Interviewer: The target is a VWFA domain-containing protein from Streptosporangiaceae: MRSANGRPRAFPFYIVCDVSHSMHTARDDGRPTPFEILSNCVGELLFELEAGDPGVSEAAHVAVVSFSDKVELVLPLTRPCDAIRVPALRPGRQTDYLGVFSELVKILQKDHRKLSRQFDVRAPVVFFITDGEPYVGESHQDVEIWGPARDRLAALQPAPYIVALGFGTVREETLRRVASTLRGEVLAFAGEVATGAATVLHGIAQAVSDSISASVNRNTAVLRGPDGMRQLR

The starting binder is this nanobody: DVQLVESGGGLVQPGGSLRLSCVASGFTNIFLFQGWVRQAPGKGLEWVSEIFLAMILFYADSVKGRFAISRDNAKNTLYLQMNRLKPEDTAVYYCARGEDPDSGLDYAGQGTQVTVSS

A model of the two together, with the target as the first chain:
């Protein structure tokens, strides 16, 4: 896939996963935790992108970032066809929004500089996946603390599309503050924990796969937003 | 290269409905945006509706609540369901794709005529 000036285009995708304590709380019915579901969905996404159209698997660049009390670059930005193994998420404790947004700014800037040497780098898409309000130690992390870092992320050039995907106890106001606005619509979605984290996370994986591969032959339904999620207004 | 073929237009009375289809063929392109634009007689292009990431739907104010955009990935087909049609909806409708809403259309087909008239 090439731009008009002959350089190949690169489409960066960042899957940013909350791995805090609530994400790996055991379920009453023995079903997988949100953490286990998310870990499996990341692997399935990479497999589907690699197995799909060669043009997509060569143009799409995917990174996986986890956050809790620490921010980890679990999969550095790479093409699905170059990924050697399924990334492993590690559980954490806290939910540090300042930390993750501050690190994303650095990660995206570094990746852009590196990719721009070989590619016409298009606007990144950041999928921000969380089940809870930010807190560090025993204190809620106020928006005044993390908001400026999120705003620095949103102000990068090219500006990323920030899609906020929430379930559990995260407030809708928080998701709206994280998300980008595009054509007057906030790119934020909330789901109910009662509908099952499995449905939400698999819906996210399908939506991401469908969005970056129009030629995937597996006949999975394209969804108006992820199954089991409601777009916030 | 991707080729886009629109169909489903026609003559319909005010208040009626039509469903437009756009079949995409060709391979290896990532399209963050897919959508519909229209051109009324003697007018410029007007953006109508768009899907971002196959997830988020956008509509022009003039069609919001009356039109619905959707996709069927198995058939590689984009749809525009148009309800409660008005004479002002009379136009050639083109499907289009792009990676950035501000960079303009990367491709559009020959279009399909929709005429809303008594």
């Amino acid at each position: 896939m090439r731009s008009a000036n002959g350089r190949p285009r690169a489409f960066p995708f960042y899957i940013v996963c909350d791995v805090s304590h609530s994400m790996h709380t055991a379920r009453d019915d023995g079903r997988p935790t949100p953490f286990e579901i998310l870990s499996n969905c990341v692997g399935e996404l990479l497999f589907e992108l690699e197995a799909g159209d060669p043009g997509v698997s060569e143009a799409a660049h995917v990174a996986v970032v986890s956050f809790s009390d620490k921010v980890e670059l679990v999969l550095p930005l790479t093409r699905p066809c170059d990924a050697i193994r399924v990334p492993a998420l590690r559980p954490g404790r806290q939910t540090d929004y300042l930390g993750v947004f501050s690190e994303l700014v650095k990660i995206l800037q570094k990746d852009h500089r590196k990719l721009s040497r070989q590619f016409d780098v298009r606007a990144p898409v950041v999928f921000f996946i969380t089940d809870g309000e930010p807190y560090v130690g025993e204190s809620h992390q106020d928006v005044e603390i993390w908001g400026p870092a999120r705003d620095r992320l949103a102000a990068l050039q090219p500006a990323p599309y920030i899609v906020a995907l929430g379930f559990g106890t995260v407030r809708e106001e928080t998701l709206r503050r994280v998300a980008s606005t595009l054509r007057g619509e906030v790119l934020a979605f909330a789901g109910e924990v009662a509908t099952g984290a499995a449905t939400v996370l698999h819906g996210i994986a399908q939506a991401v796969s469908d969005s970056i591969s129009a030629s995937v032959n597996r006949n999975t339904a394209v969804l108006r937003g992820p199954d089991g999620m409601r777009q916030l207004r | 290269d991707v080729q886009l073929v629109e169909s489903g237009g026609g003559l319909v009375q005010p208040g009626g409905s039509l469903r437009l289809s756009c079949v995409a063929s060709g391979f290896t392109n990532i399209f963050l945006f897919q959508g519909w634009v229209r051109q009324a007689p003697g007018k410029g292009l007007e953006w109508v509706s768009e899907i971002f990431l196959a997830m988020i739907l956008f509509y022009a104010d003039s069609v919001k609540g009356r039109f619905a955009i959707s996709r069927d990935n198995a058939k590689n087909t984009l749809y525009l369901q148009m309800n409660r049609l008005k004479p002002e909806d009379t136009a050639v409708y083109y499907c289009a794709r792009g990676e950035d809403p501000d960079s303009g259309l990367d491709y559009a087909g020959q279009g399909t005529q929709v005429t809303v008239s008594s």

Designer: All structures and binding changes here are computed predictions, not laboratory measurements.

Interviewer: What happens to binding when the binder carries I30L?

Designer: Binding is predicted to deteriorate, so the starting sequence remains the baseline. The binder's I30 rests against the target's F11 and A59, while the leucine version has no reliable placement. Both side chains are hydrophobic and equal in size, so this spot may prefer isoleucine's branching near the backbone.

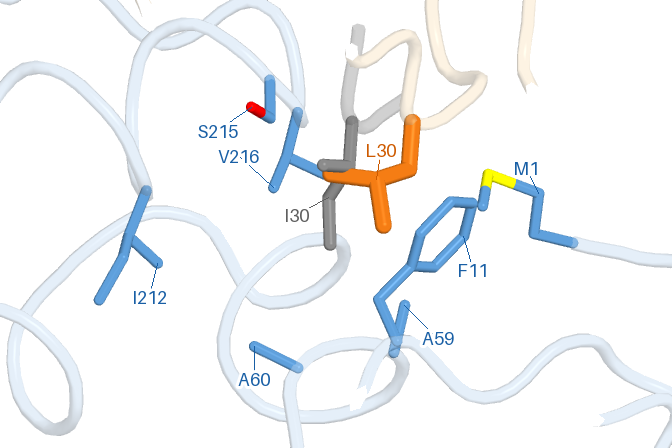
I30L near target F11, A59 and A60, with the old side chain gray, the new one orange and target residues blue. In every panel, a dashed line is a polar contact in that particular model; the discussion ignores those that don't recur across predictions.

Interviewer: Does M55G reduce the binder's affinity for the target?

Designer: Yes, predicted affinity decreases, and M55 stays. The methionine lies against the target's P226, and with glycine the binding arrangement becomes uncertain. Removing the side chain probably costs hydrophobic contact and may loosen the binder's loop.

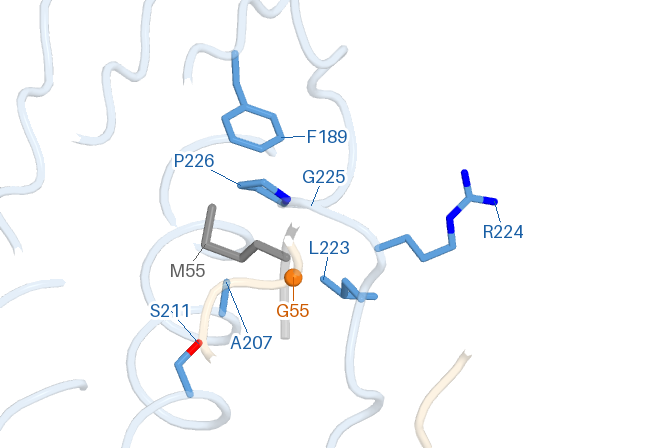
M55G overlaid on the baseline pose, near target F189, L223 and P226.

Interviewer: After F27Y, does the binder attach better than before?

Designer: No, it is expected to attach less well, so F27 stays. That ring only grazes the target's D53, and the tyrosine design cannot be placed with confidence. So faint a contact doesn't explain why an added hydroxyl hurts.

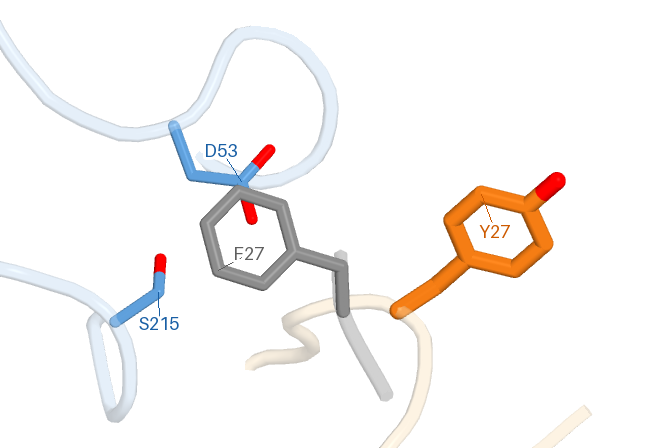
F27Y overlaid on the baseline pose, near target D53 and S215.

Interviewer: True or false: relative to the baseline, I56F would favor binding.

Designer: True, and the predicted gain is large, making this the new baseline. Isoleucine touches the target's L187 and F189. Phenylalanine keeps both and also reaches V163 and Q231 on the target's strands, suggesting that the larger ring fills this mostly hydrophobic patch better. The binder also shifts, and its L53 loses contact with target F127.

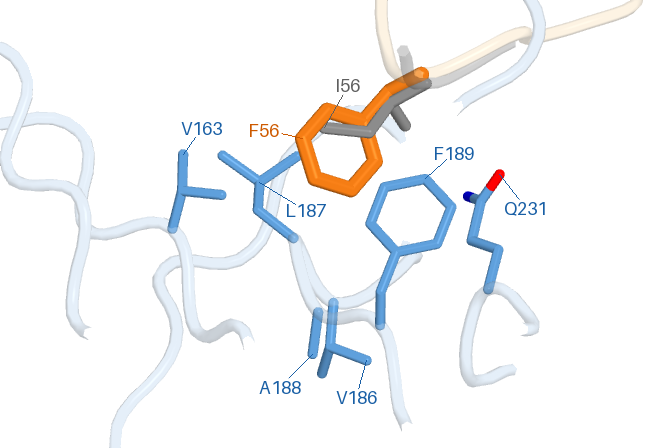
I56F among target V163, L187, F189 and Q231.

Interviewer: Is binding preserved, improved or reduced following F52E with A54Y?

Designer: Greatly reduced in the prediction, so neither is kept. The binder's F52 sits against target Y161, L182 and L187, while its A54 only brushes target D210, S211, L223 and G225. The double mutant finds no convincing pose. A charge in a hydrophobic patch could be responsible, as could crowding by tyrosine, but this design cannot separate them.

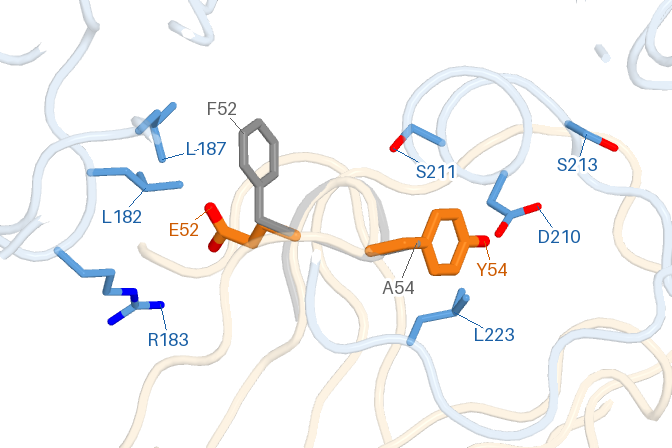
F52E and A54Y overlaid on the baseline pose, near target L182, L187, D210 and S211.

Interviewer: What's the binding verdict on F52L alone?

Designer: Unfavorable: much weaker predicted binding, so F52 stays. With leucine in place of the ring that meets target Y161, L182 and L187, no dependable pose emerges. Hydrophobicity alone seems insufficient here, and the broad aromatic face probably matters.

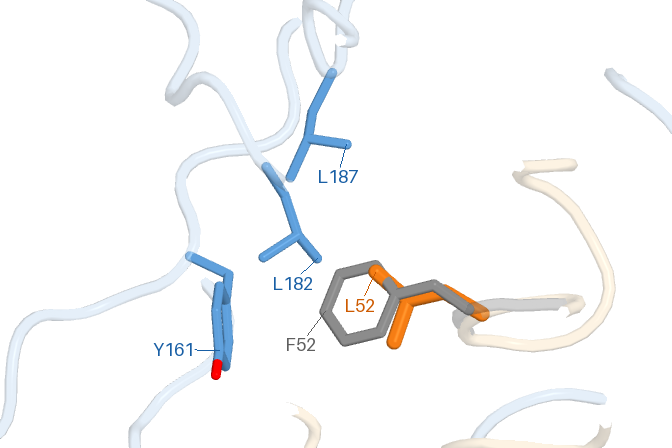
F52L beside target Y161, L182 and L187.

Interviewer: What happens to binding when the binder carries T28V and M55V?

Designer: Predicted binding stays about level, and the baseline is unchanged. Binder position 28 goes from skimming target M1 to resting on D53. Position 55 keeps target F189 but trades F127, A207 and V208 for I204. As the pose shifts, binder I30 gains target V56, binder L53 gains target I204 but loses a backbone hydrogen bond to S211, and binder L57 leaves target R224. These gains and losses may cancel.

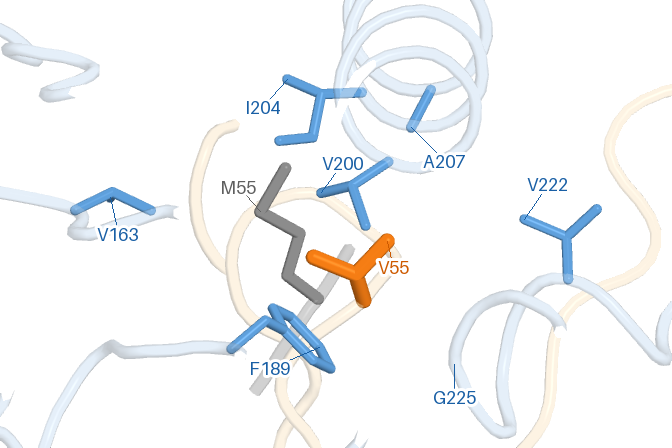
M55V near target F189, I204 and A207.

Interviewer: Does P101Y reduce the binder's affinity?

Designer: No, computed affinity seems steady, and the mutation isn't carried forward. Proline touches target L182. Tyrosine also lies against Y161 and R183 and makes a backbone hydrogen bond to Y161. Meanwhile, target R122 gains a salt bridge with binder D100 and a hydrogen bond with binder S103. The contacts don't explain why these additions bring no benefit.

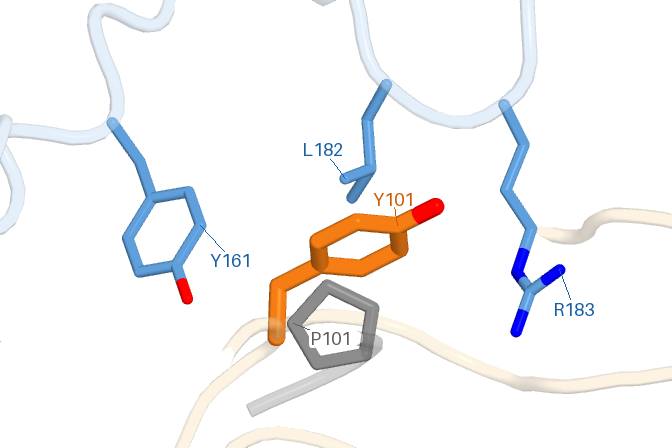
P101Y beside target Y161, L182 and R183.

Interviewer: After F58L and D106T, does the binder attach better?

Designer: Yes, it is predicted to attach better, and both join the baseline. Leucine keeps phenylalanine's contacts with the target's loop residues L182, R183 and E185. Binder D106 only grazes target R9, and threonine has no consistent partner. Elsewhere, binder I30, L32 and P101 gain target V56, F13 and Y161 respectively, while binder L57 loses target R224. The benefit may come from these wider adjustments, and neither mutation can take sole credit.

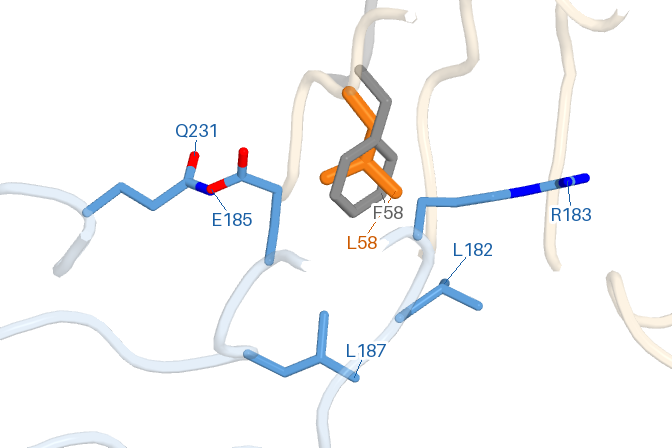
F58L beside target L182, R183 and E185.

Interviewer: True or false: relative to the baseline, N29G would favor binding.

Designer: True, according to the prediction, so G29 is carried forward. Asparagine leans on target M1, whereas glycine makes a backbone hydrogen bond to target D53. Binder L57 also picks up target L223. Glycine's small size and conformational freedom may let the backbone approach D53.

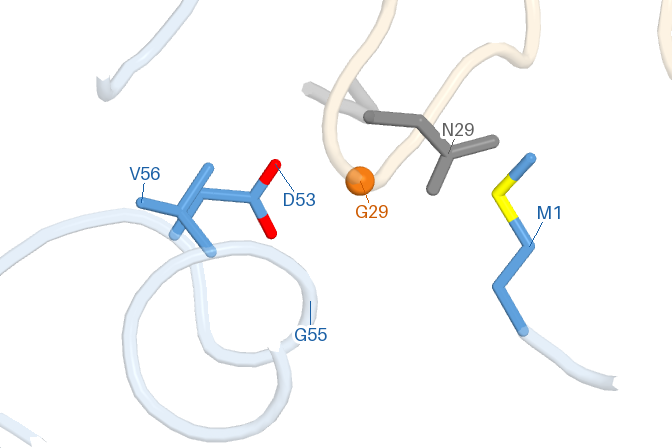
N29G near target M1, D53, G55 and V56.

Interviewer: Is binding preserved, improved or reduced following S103A?

Designer: Preserved, as modelled, and the baseline keeps S103. Serine and alanine both make only glancing contact with target R122, so the hydroxyl appears to contribute little.

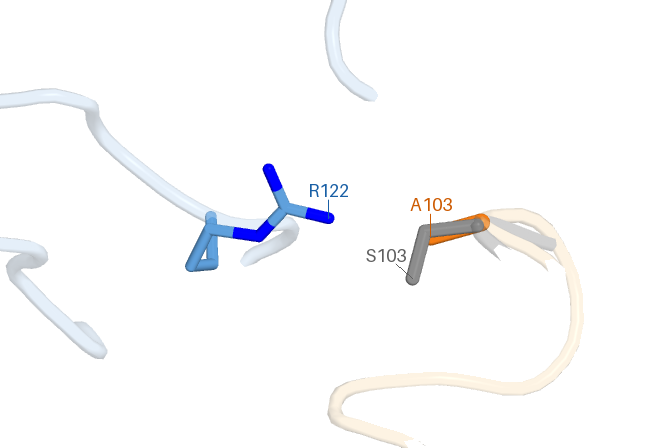
S103A near target R122.

Interviewer: What's the binding verdict on F31P?

Designer: Unfavorable: binding is expected to be far weaker, so F31 stays. Phenylalanine has no lasting target contact, and proline merely brushes target A214. The losses are next door: binder G29 gives up its hydrogen bond to target D53, and binder I30 loses target V56 and A59. Proline restricts the backbone and lacks an amide hydrogen, so it probably distorts the loop that presents those residues.

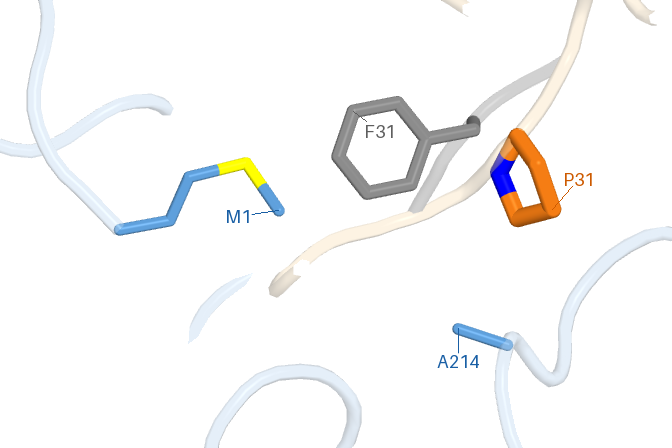
F31P near target M1 and A214.

Interviewer: What happens to binding with M55V on its own?

Designer: Predicted binding deteriorates, so M55 remains. Methionine touches target F189 in this baseline, and valine keeps that contact while adding V200 and I204, which doesn't account for the decline. The earlier level result includes T28V and comes from a different baseline, and either difference could matter.

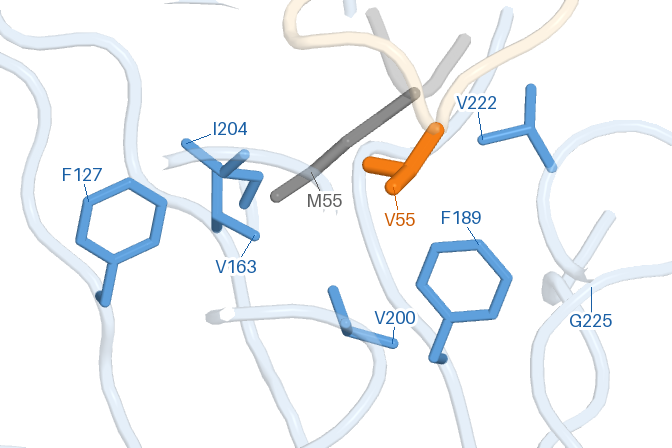
M55V near target F189, V200 and I204.

Interviewer: Do F56L and D100K together reduce affinity?

Designer: Yes, predicted affinity falls sharply, and neither is kept. Binder F56 nestles against target V163, L187, A188, F189 and Q231, while binder D100 forms a salt bridge with target R122 and touches Y161. The mutant has no trustworthy pose. Leucine may underfill the patch and lysine may repel R122, but their shares are unknown.

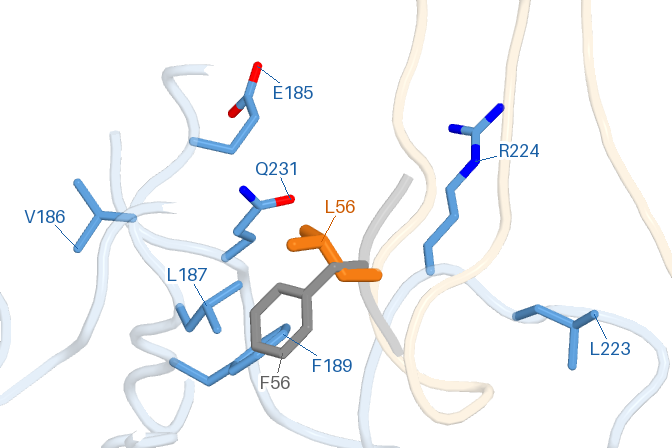
F56L near target L187, F189 and Q231.

Interviewer: After F56E and S103Y, does the binder attach better?

Designer: No, it is predicted to attach far less well, and the baseline stands. Its position on the target becomes uncertain. Glutamate would bring charge into the largely hydrophobic patch occupied by binder F56, which is a plausible cause. However, tyrosine also adds bulk where serine scarcely reaches target R122, and it may contribute.

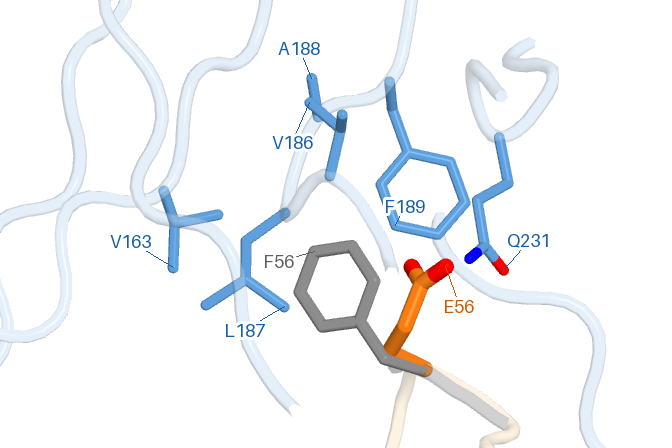
F56E overlaid on the baseline pose, among target V163, L187, F189 and Q231.

Interviewer: Which design comes out best overall?

Designer: The one carrying N29G, I56F, F58L and D106T, with a confidently modelled interface and far better predicted binding than the start: DVQLVESGGGLVQPGGSLRLSCVASGFTGIFLFQGWVRQAPGKGLEWVSEIFLAMFLLYADSVKGRFAISRDNAKNTLYLQMNRLKPEDTAVYYCARGEDPDSGLTYAGQGTQVTVSS

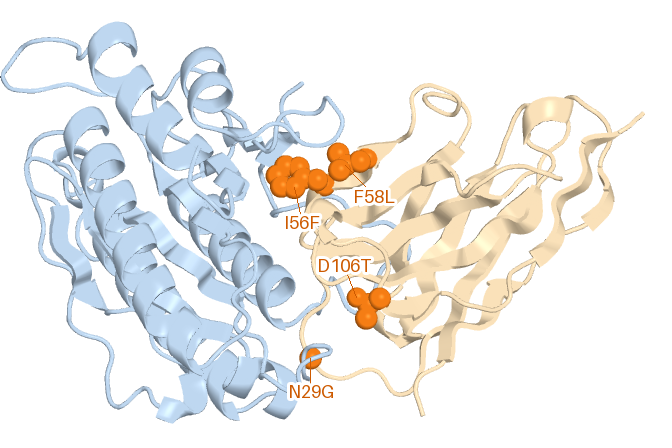
The whole final complex, with the target pale blue, the binder pale orange and side chains that differ from the start as orange spheres.

Interviewer: What does this target want from a binder?

Designer: The predictions favor phenylalanine at binder positions 52 and 56, the first against target Y161, L182 and L187, the second over the patch around target V163 and F189. They favor glycine at binder 29 for a backbone bond to target D53, and isoleucine at binder 30 against target F11, V56, A59 and A60. Methionine is preferred at binder 55, and leucine serves at 58, at least alongside T106.

Around these hydrophobic contacts, the modelled binder pairs E50 with target R183, K64 with target E185, E99 with target R9 and R122, and D100 with target R122, though no design isolates these salt bridges. The single mutations at binder 101 and 103 make little difference.

In the binder, the predictions argue against tyrosine at 27, leucine at 30 or 52, proline at 31, and glycine or a lone valine substitution at 55. Less directly, because the evidence comes from paired mutations, they also discourage negative charge at 52 or 56.